# Editing a nanobody against a glutathione-specific gamma-glutamylcyclotransferase

The target, a glutathione-specific gamma-glutamylcyclotransferase from a Rhodospirillaceae bacterium: MTPLSDKQLEDSLQKTLKENNDCKKVWVFAYGALMWAPCFKPEASSTGILKGWARKPCLWTLTARGSPEKPGIVFALDEAKGKVCNGLLLKISPSRLKTDLLSLWQREMYMGLYKPAWLPVTTEGKEIMAICFVVNRNHKLFIRDLSKISLIYAISDAQGEYGTCLEYYQKTLSSLNKLGLEDTDIQKLTAEVMKKSDI

The starting nanobody: EVQLAESGGGLVEPGGSLRLSCAASGRDFDIIGMGWGRQAPGKQRELVATIDIYGKIKYVDSVKGRFTISRDNAKNTVYLQMNSLKPEDTAVYYCNALVVYPGGGLEHSWGQGTQVTVSS

This is the structural model for those sequences.
């Protein structure tokens, strides 16, 4: 498993842009840390609903919110028939398009955990095509099946250079709440983790 | 069912060097990290050096600058070059593999250990 080179990242970005003819109006769908710690200044934002996908705790992490000793678990978008994912649409400034998208690719694509996809996100009663970073189900760190108890223990035990894994969940929920959005499954899981850690 | 075969321990004078090696074998899992832990008498076992699937290396402060971990991906083998050894480095050193199973379960697997003794 090798991180993507700068050339591979740029090639991936150019391929993604060619897949959508309206590349002057580029929106990104944020569903995790991009909601509260974006790597660019959005020109505009709007809440959005992505149908047929769920925010799932389905990727092991050995950095940031985990360590090699105590790996953490972070979110990705995974296909989930009949479900929706609430999140935040972020518009890339046309004047900084290349710069901001390269920063985004460096952040999201470097480890091979995600794949970029253009998906229809509903906002204010209409659909716009947005870049979504969906899970790479072929990645070794992808979690297909994990018991709820194992999931809770992993989240409660892990920390890394950005803080605890639990804090990542709490910041995601706080960000959703400030936007008037919910994720009941993540709310329940986070409550179970807090109960286990006596927090 | 990962199997870890360690070698390279022994007795060495302070300031000396040793090189540990560990080969991993087996099937029905993926290795996403390897490393070395140590357990000194009366202490808990601690990971002291790790290298993950992306090649990112971490050391505990007490060994930084003296120990070097490296990996041969083709052989699923990890090495620990230990230089400038001190008496406080005396411990049983264990190979560690961080393994993930089908379905996404994850665990640390440990070898049987090899004794490193630093004494004059």

The site consists mostly of loops. Target W60, on a strand, joins L62, P68 and P71 in offering nonpolar surface, as do M1, P3, M111 and L141. Charged target residues include E69, K140, R144 and D145.

All structures and outcomes here are computed predictions, not measurements. Each candidate is compared with the reference, the best design so far, beginning with the starting nanobody. Numbering is sequential along each chain and follows no antibody scheme.

## 1. I32→G/Y54→N

Q: What happens with I32→G in CDR1 and Y54→N in CDR2?

A: Predicted binding is greatly reduced. In the reference, binder I32 rests on target L141, while binder Y54 lies against target M1, P3 and M111 and hydrogen-bonds to H139 and the M111 backbone. The candidate cannot be placed reliably. Lost nonpolar bulk is a plausible cause, at either position.

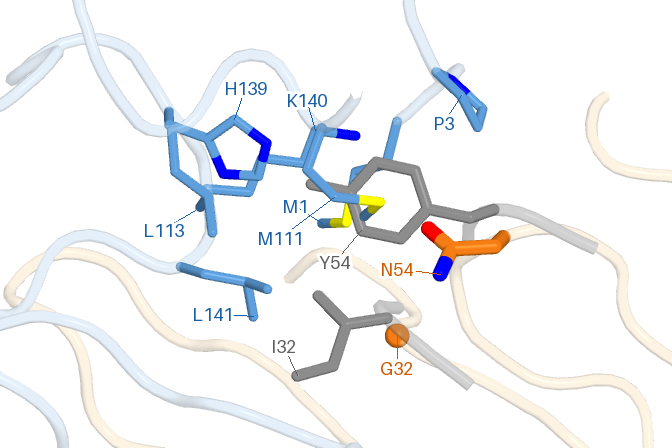
Y54→N/I32→G, with old side chains gray, new ones orange and target residues, including M1, M111, H139 and L141, blue. These views use one predicted model apiece and draw its polar contacts as dashes; some don't hold up in repeat predictions, and the text doesn't count them.

## 2. Y54→V/V100→E

Q: How does Y54→V fare alongside V100→E in CDR3?

A: The modelled interface deteriorates sharply, leaving no dependable pose. Valine lacks tyrosine's reach and hydroxyl. Binder V100 only grazes target K140, and any attraction between the new glutamate and that lysine appears insufficient to compensate.

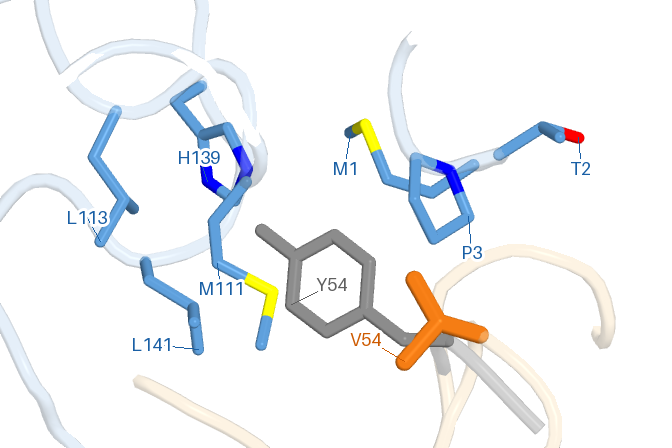
Y54→V laid onto the reference pose, near target M1, P3, M111 and H139.

## 3. I53→L

Q: What does moving a side-chain branch, with I53→L in CDR2, do?

A: Predicted binding is improved, and this candidate becomes the reference. Both isomers sit against target M1, so the contacts do not explain the gain. Leucine's shape may simply suit the flexible methionine better.

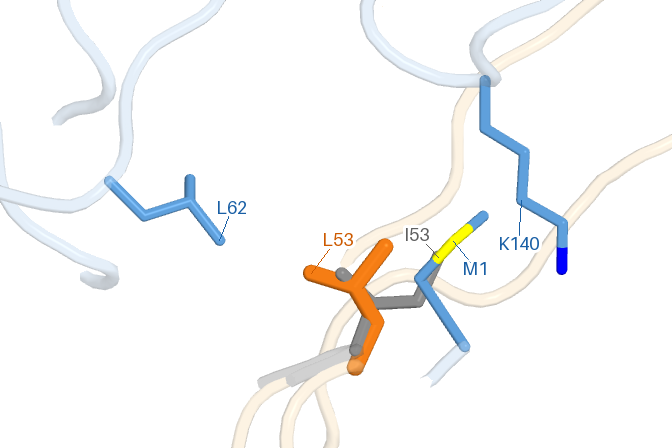
I53→L beside target M1, L62 and K140.

## 4. T50→I/G104→I

Q: What follows from T50→I in CDR2 with G104→I in CDR3?

A: Predicted binding is reduced. Binder position 50 stays against target P68, but position 104 exchanges its backbone hydrogen bond to target W60 for a faint touch on L146. Binder G103 loses its backbone bonds to target R144 and D145, and binder D30 its salt bridge to target K140. Glycine may permit a loop shape that isoleucine resists, though neither edit is tested alone.

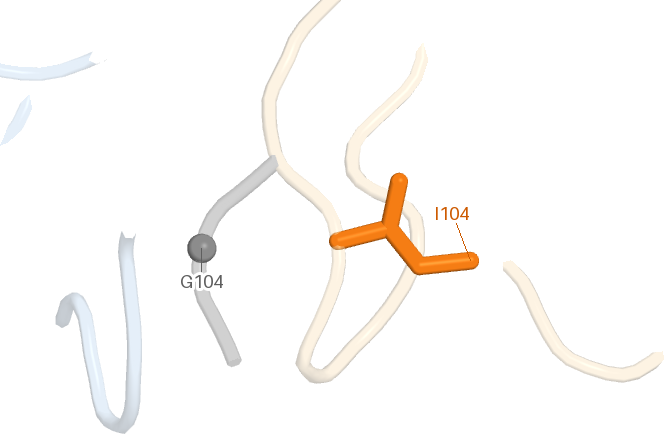
G104→I, with the reference binder laid onto the candidate's pose and no target residue near enough to draw.

## 5. L106→F

Q: How does the site respond to an aromatic ring in CDR3, through L106→F?

A: The modelled interface deteriorates greatly. Like leucine, phenylalanine meets target W60 and P71, and some new packing appears elsewhere. However, binder G103 and G104 lose their hydrogen bonds to target R144 and W60, and binder D30 loses its salt bridge. The ring probably displaces the loop.

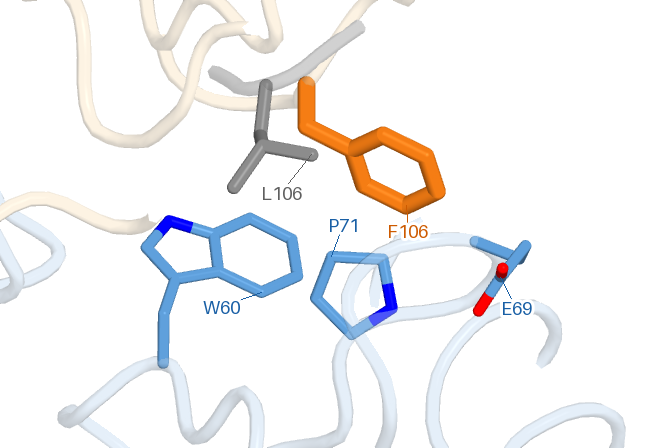
L106→F with target W60, E69 and P71.

## 6. L98→F

Q: And the same exchange elsewhere in CDR3, L98→F?

A: Predicted binding is sharply reduced. Binder L98 nestles against target L62 and P71, whereas the phenylalanine candidate finds no convincing placement. The space seems to suit a branched chain better than a broad, rigid ring.

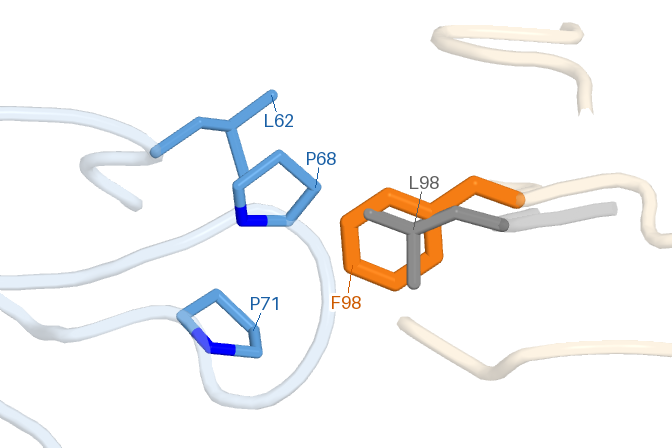
L98→F near target L62, P68 and P71.

## 7. G33→A/V100→I

Q: What comes of adding a carbon each to CDR1 and CDR3, with G33→A/V100→I?

A: The modelled interface improves, and both edits enter the reference. Binder A33 brushes target P68, where glycine has no steady contact, and binder I100 lightly touches target W60 and L141 as well as K140. Binder I32 reaches target L62, binder L98 trades L62 for P68, and binder L53 gains a backbone hydrogen bond to target M1. The benefit may lie in this resettling, and either edit could drive it.

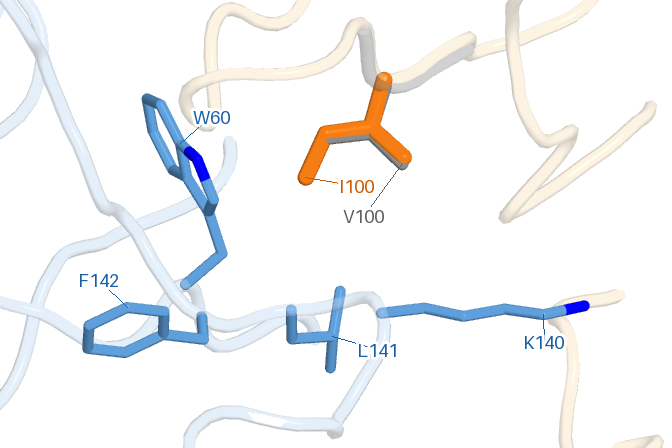
V100→I among target W60, K140, L141 and F142.

## 8. A33→Y/H108→Y

Q: What do tyrosines in CDR1 and CDR3, A33→Y/H108→Y, bring?

A: Predicted binding is greatly reduced. Both rings lie against target P68, and binder Y108 keeps contact with target E69, but the histidine's hydrogen bonds to the backbone of those two residues disappear. Binder D30 also loses its salt bridge, and L53 its backbone bond. Extra packing apparently cannot replace these polar links.

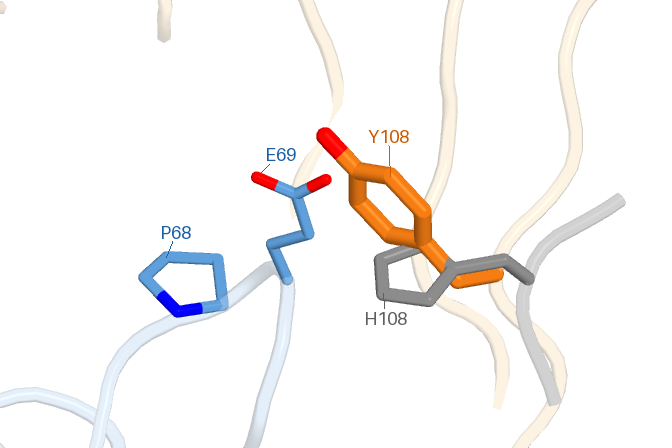
H108→Y beside target P68 and E69.

## 9. I32→T/L106→K

Q: How do the more polar side chains of I32→T/L106→K fare?

A: The modelled interface deteriorates severely, and no reliable pose emerges. In the reference, binder I32 covers target L62 and L141, and binder L106 covers target W60 and P71. Burying a hydroxyl or a charge against such nonpolar partners is likely costly.

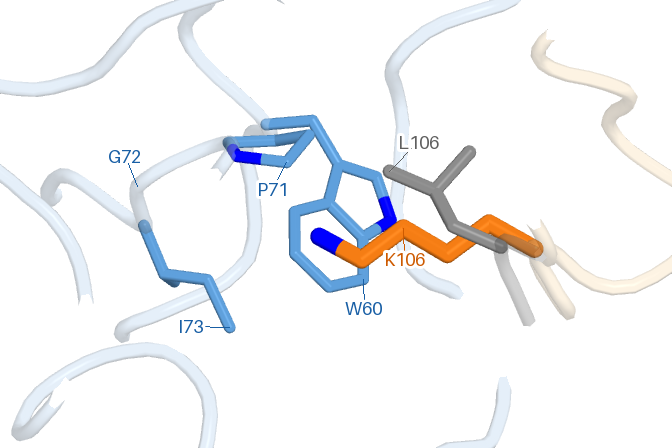
L106→K laid onto the reference pose, near target W60, P71 and I73.

## 10. Y54→L/G103→N

Q: What is the effect of Y54→L in CDR2 with G103→N in CDR3?

A: Predicted binding is reduced by a wide margin. Binder N103 preserves the backbone bonds to target R144 and D145. Binder L54 still meets target P3 and M111, but loses M1 and the tyrosine's hydrogen bonds. This points toward position 54, without clearing the asparagine.

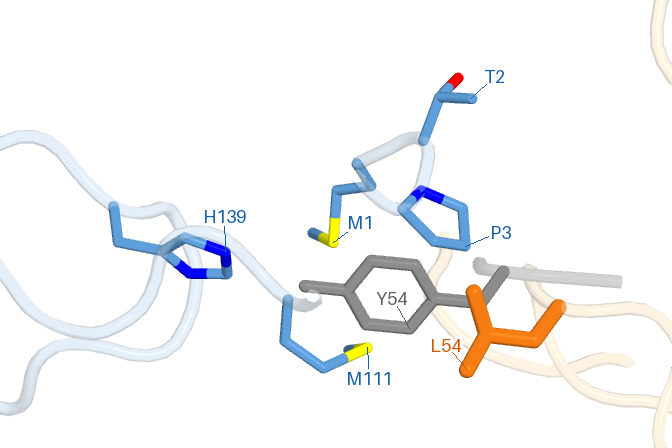
Y54→L with target M1, P3, M111 and H139.

## 11. T50→E/L106→W

Q: Where does T50→E/L106→W take the design?

A: The modelled interface deteriorates greatly, and the binder's placement becomes uncertain. Glutamate brings charge to where binder T50 meets the nonpolar ring of target P68. Tryptophan may crowd target W60 and P71, consistent with the result for phenylalanine.

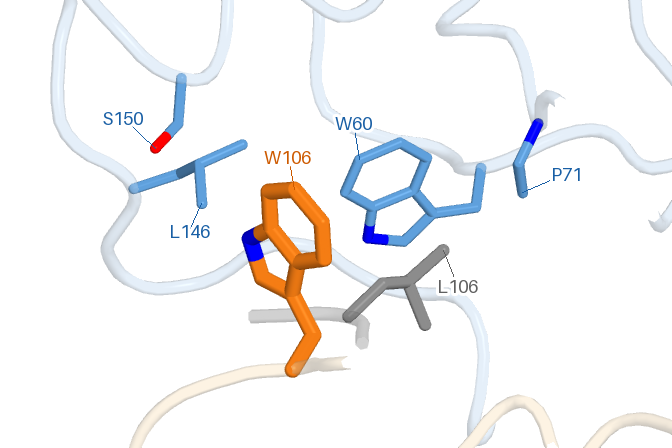
L106→W laid onto the reference pose, near target W60, P71 and L146.

## 12. K58→R/L98→M

Q: What about two conservative edits, K58→R in CDR2 and L98→M in CDR3?

A: Predicted binding is strongly reduced. Binder R58 presses more fully on target P68 than lysine does, while binder M98 keeps P68 but lets go of target P71. Binder D30, L53 and G103 lose polar links too. Leucine's shape may matter at 98, although the arginine could share the blame.

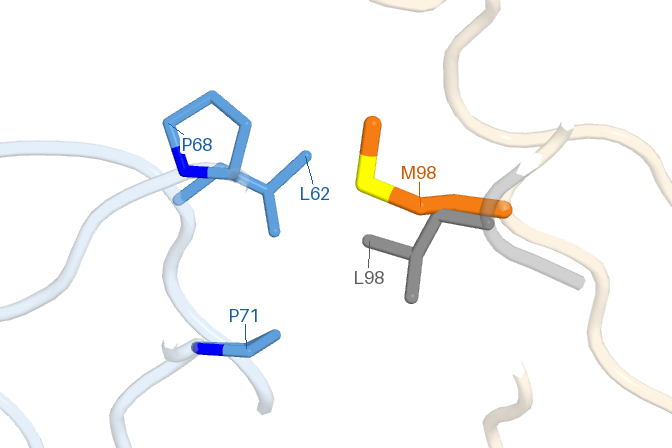
L98→M beside target L62, P68 and P71.

## 13. K56→R/L106→V

Q: And another conservative pair, K56→R in CDR2 and L106→V in CDR3?

A: Predicted binding is improved, making this the reference. Binder position 56 trades a salt bridge with target E161 for packing against T63. Binder V106 holds target W60 but no longer reaches P71. Binder L53 and Y54 gain packing on target L141 and H139, while binder I32 and L98 lose some. The smaller valine may let CDR2 settle closer, but the two edits' contributions cannot be separated.

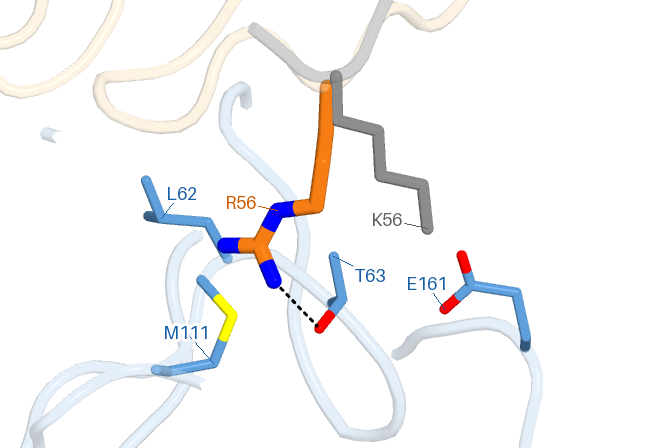
K56→R among target L62, T63, M111 and E161.

## 14. P102→D

Q: What does a negative charge in CDR3, P102→D, contribute?

A: Predicted binding is essentially unchanged, so the reference keeps proline. That proline has no lasting target contact, whereas aspartate forms a salt bridge with target R144. The cost of shedding water, or of losing proline's rigidity, may cancel the attraction.

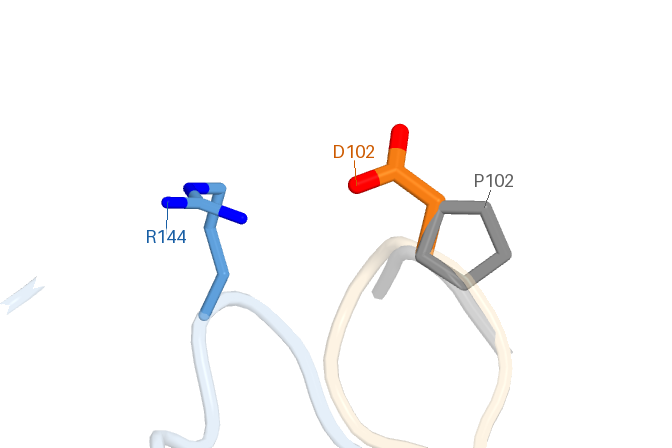
P102→D beside target R144.

## 15. L53→F/V106→L

Q: What results from L53→F together with a return to leucine, V106→L?

A: The modelled interface deteriorates. Binder L106 regains target P71. Binder F53 adds contact with target H139 but loses the backbone bond to target M1, and binder Y54 stops packing against H139. The new ring may compete with the tyrosine, or the reversal at 106 may undo an earlier gain.

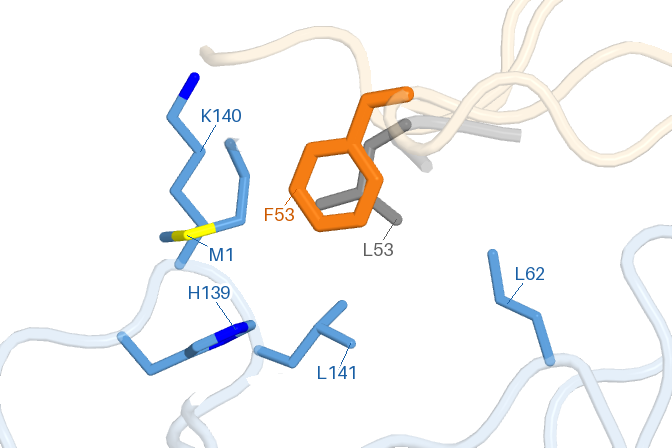
L53→F with target M1, H139, K140 and L141.

## The best design and what this target favors

The best design is candidate 13, carrying G33→A/I53→L/K56→R/V100→I/L106→V. Its predicted binding is greatly improved over the start, and its interface is modelled with confidence.

Its sequence: EVQLAESGGGLVEPGGSLRLSCAASGRDFDIIAMGWGRQAPGKQRELVATIDLYGRIKYVDSVKGRFTISRDNAKNTVYLQMNSLKPEDTAVYYCNALVIYPGGGVEHSWGQGTQVTVSS

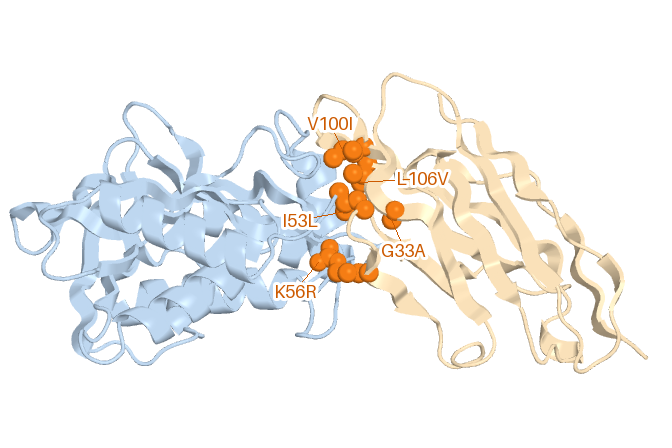
The whole final complex, with the target pale blue, the binder pale orange and side chains that differ from the start as orange spheres.

In the binder's CDR2, the predictions favor leucine at 53 against target M1, and tyrosine at 54, which both packs and hydrogen-bonds around target M111 and H139. They favor branched aliphatic side chains at binder positions 32, 98 and 106, facing target L141, P68 and W60 respectively. A33 with I100, and R56 with V106, are supported only as pairs.

The favored designs also keep their polar links: binder D30 to target K140, the backbone of binder G103 and G104 to target R144, D145 and W60, and binder H108 to the backbone of target P68 and E69.

The clearest thing to avoid is an aromatic ring at binder position 98 or 106. Paired edits also argue against replacing binder Y54, G104 or H108, and against putting charge on the nonpolar patches. Overall, the predictions favor small adjustments of shape that leave the hydrogen bonds intact.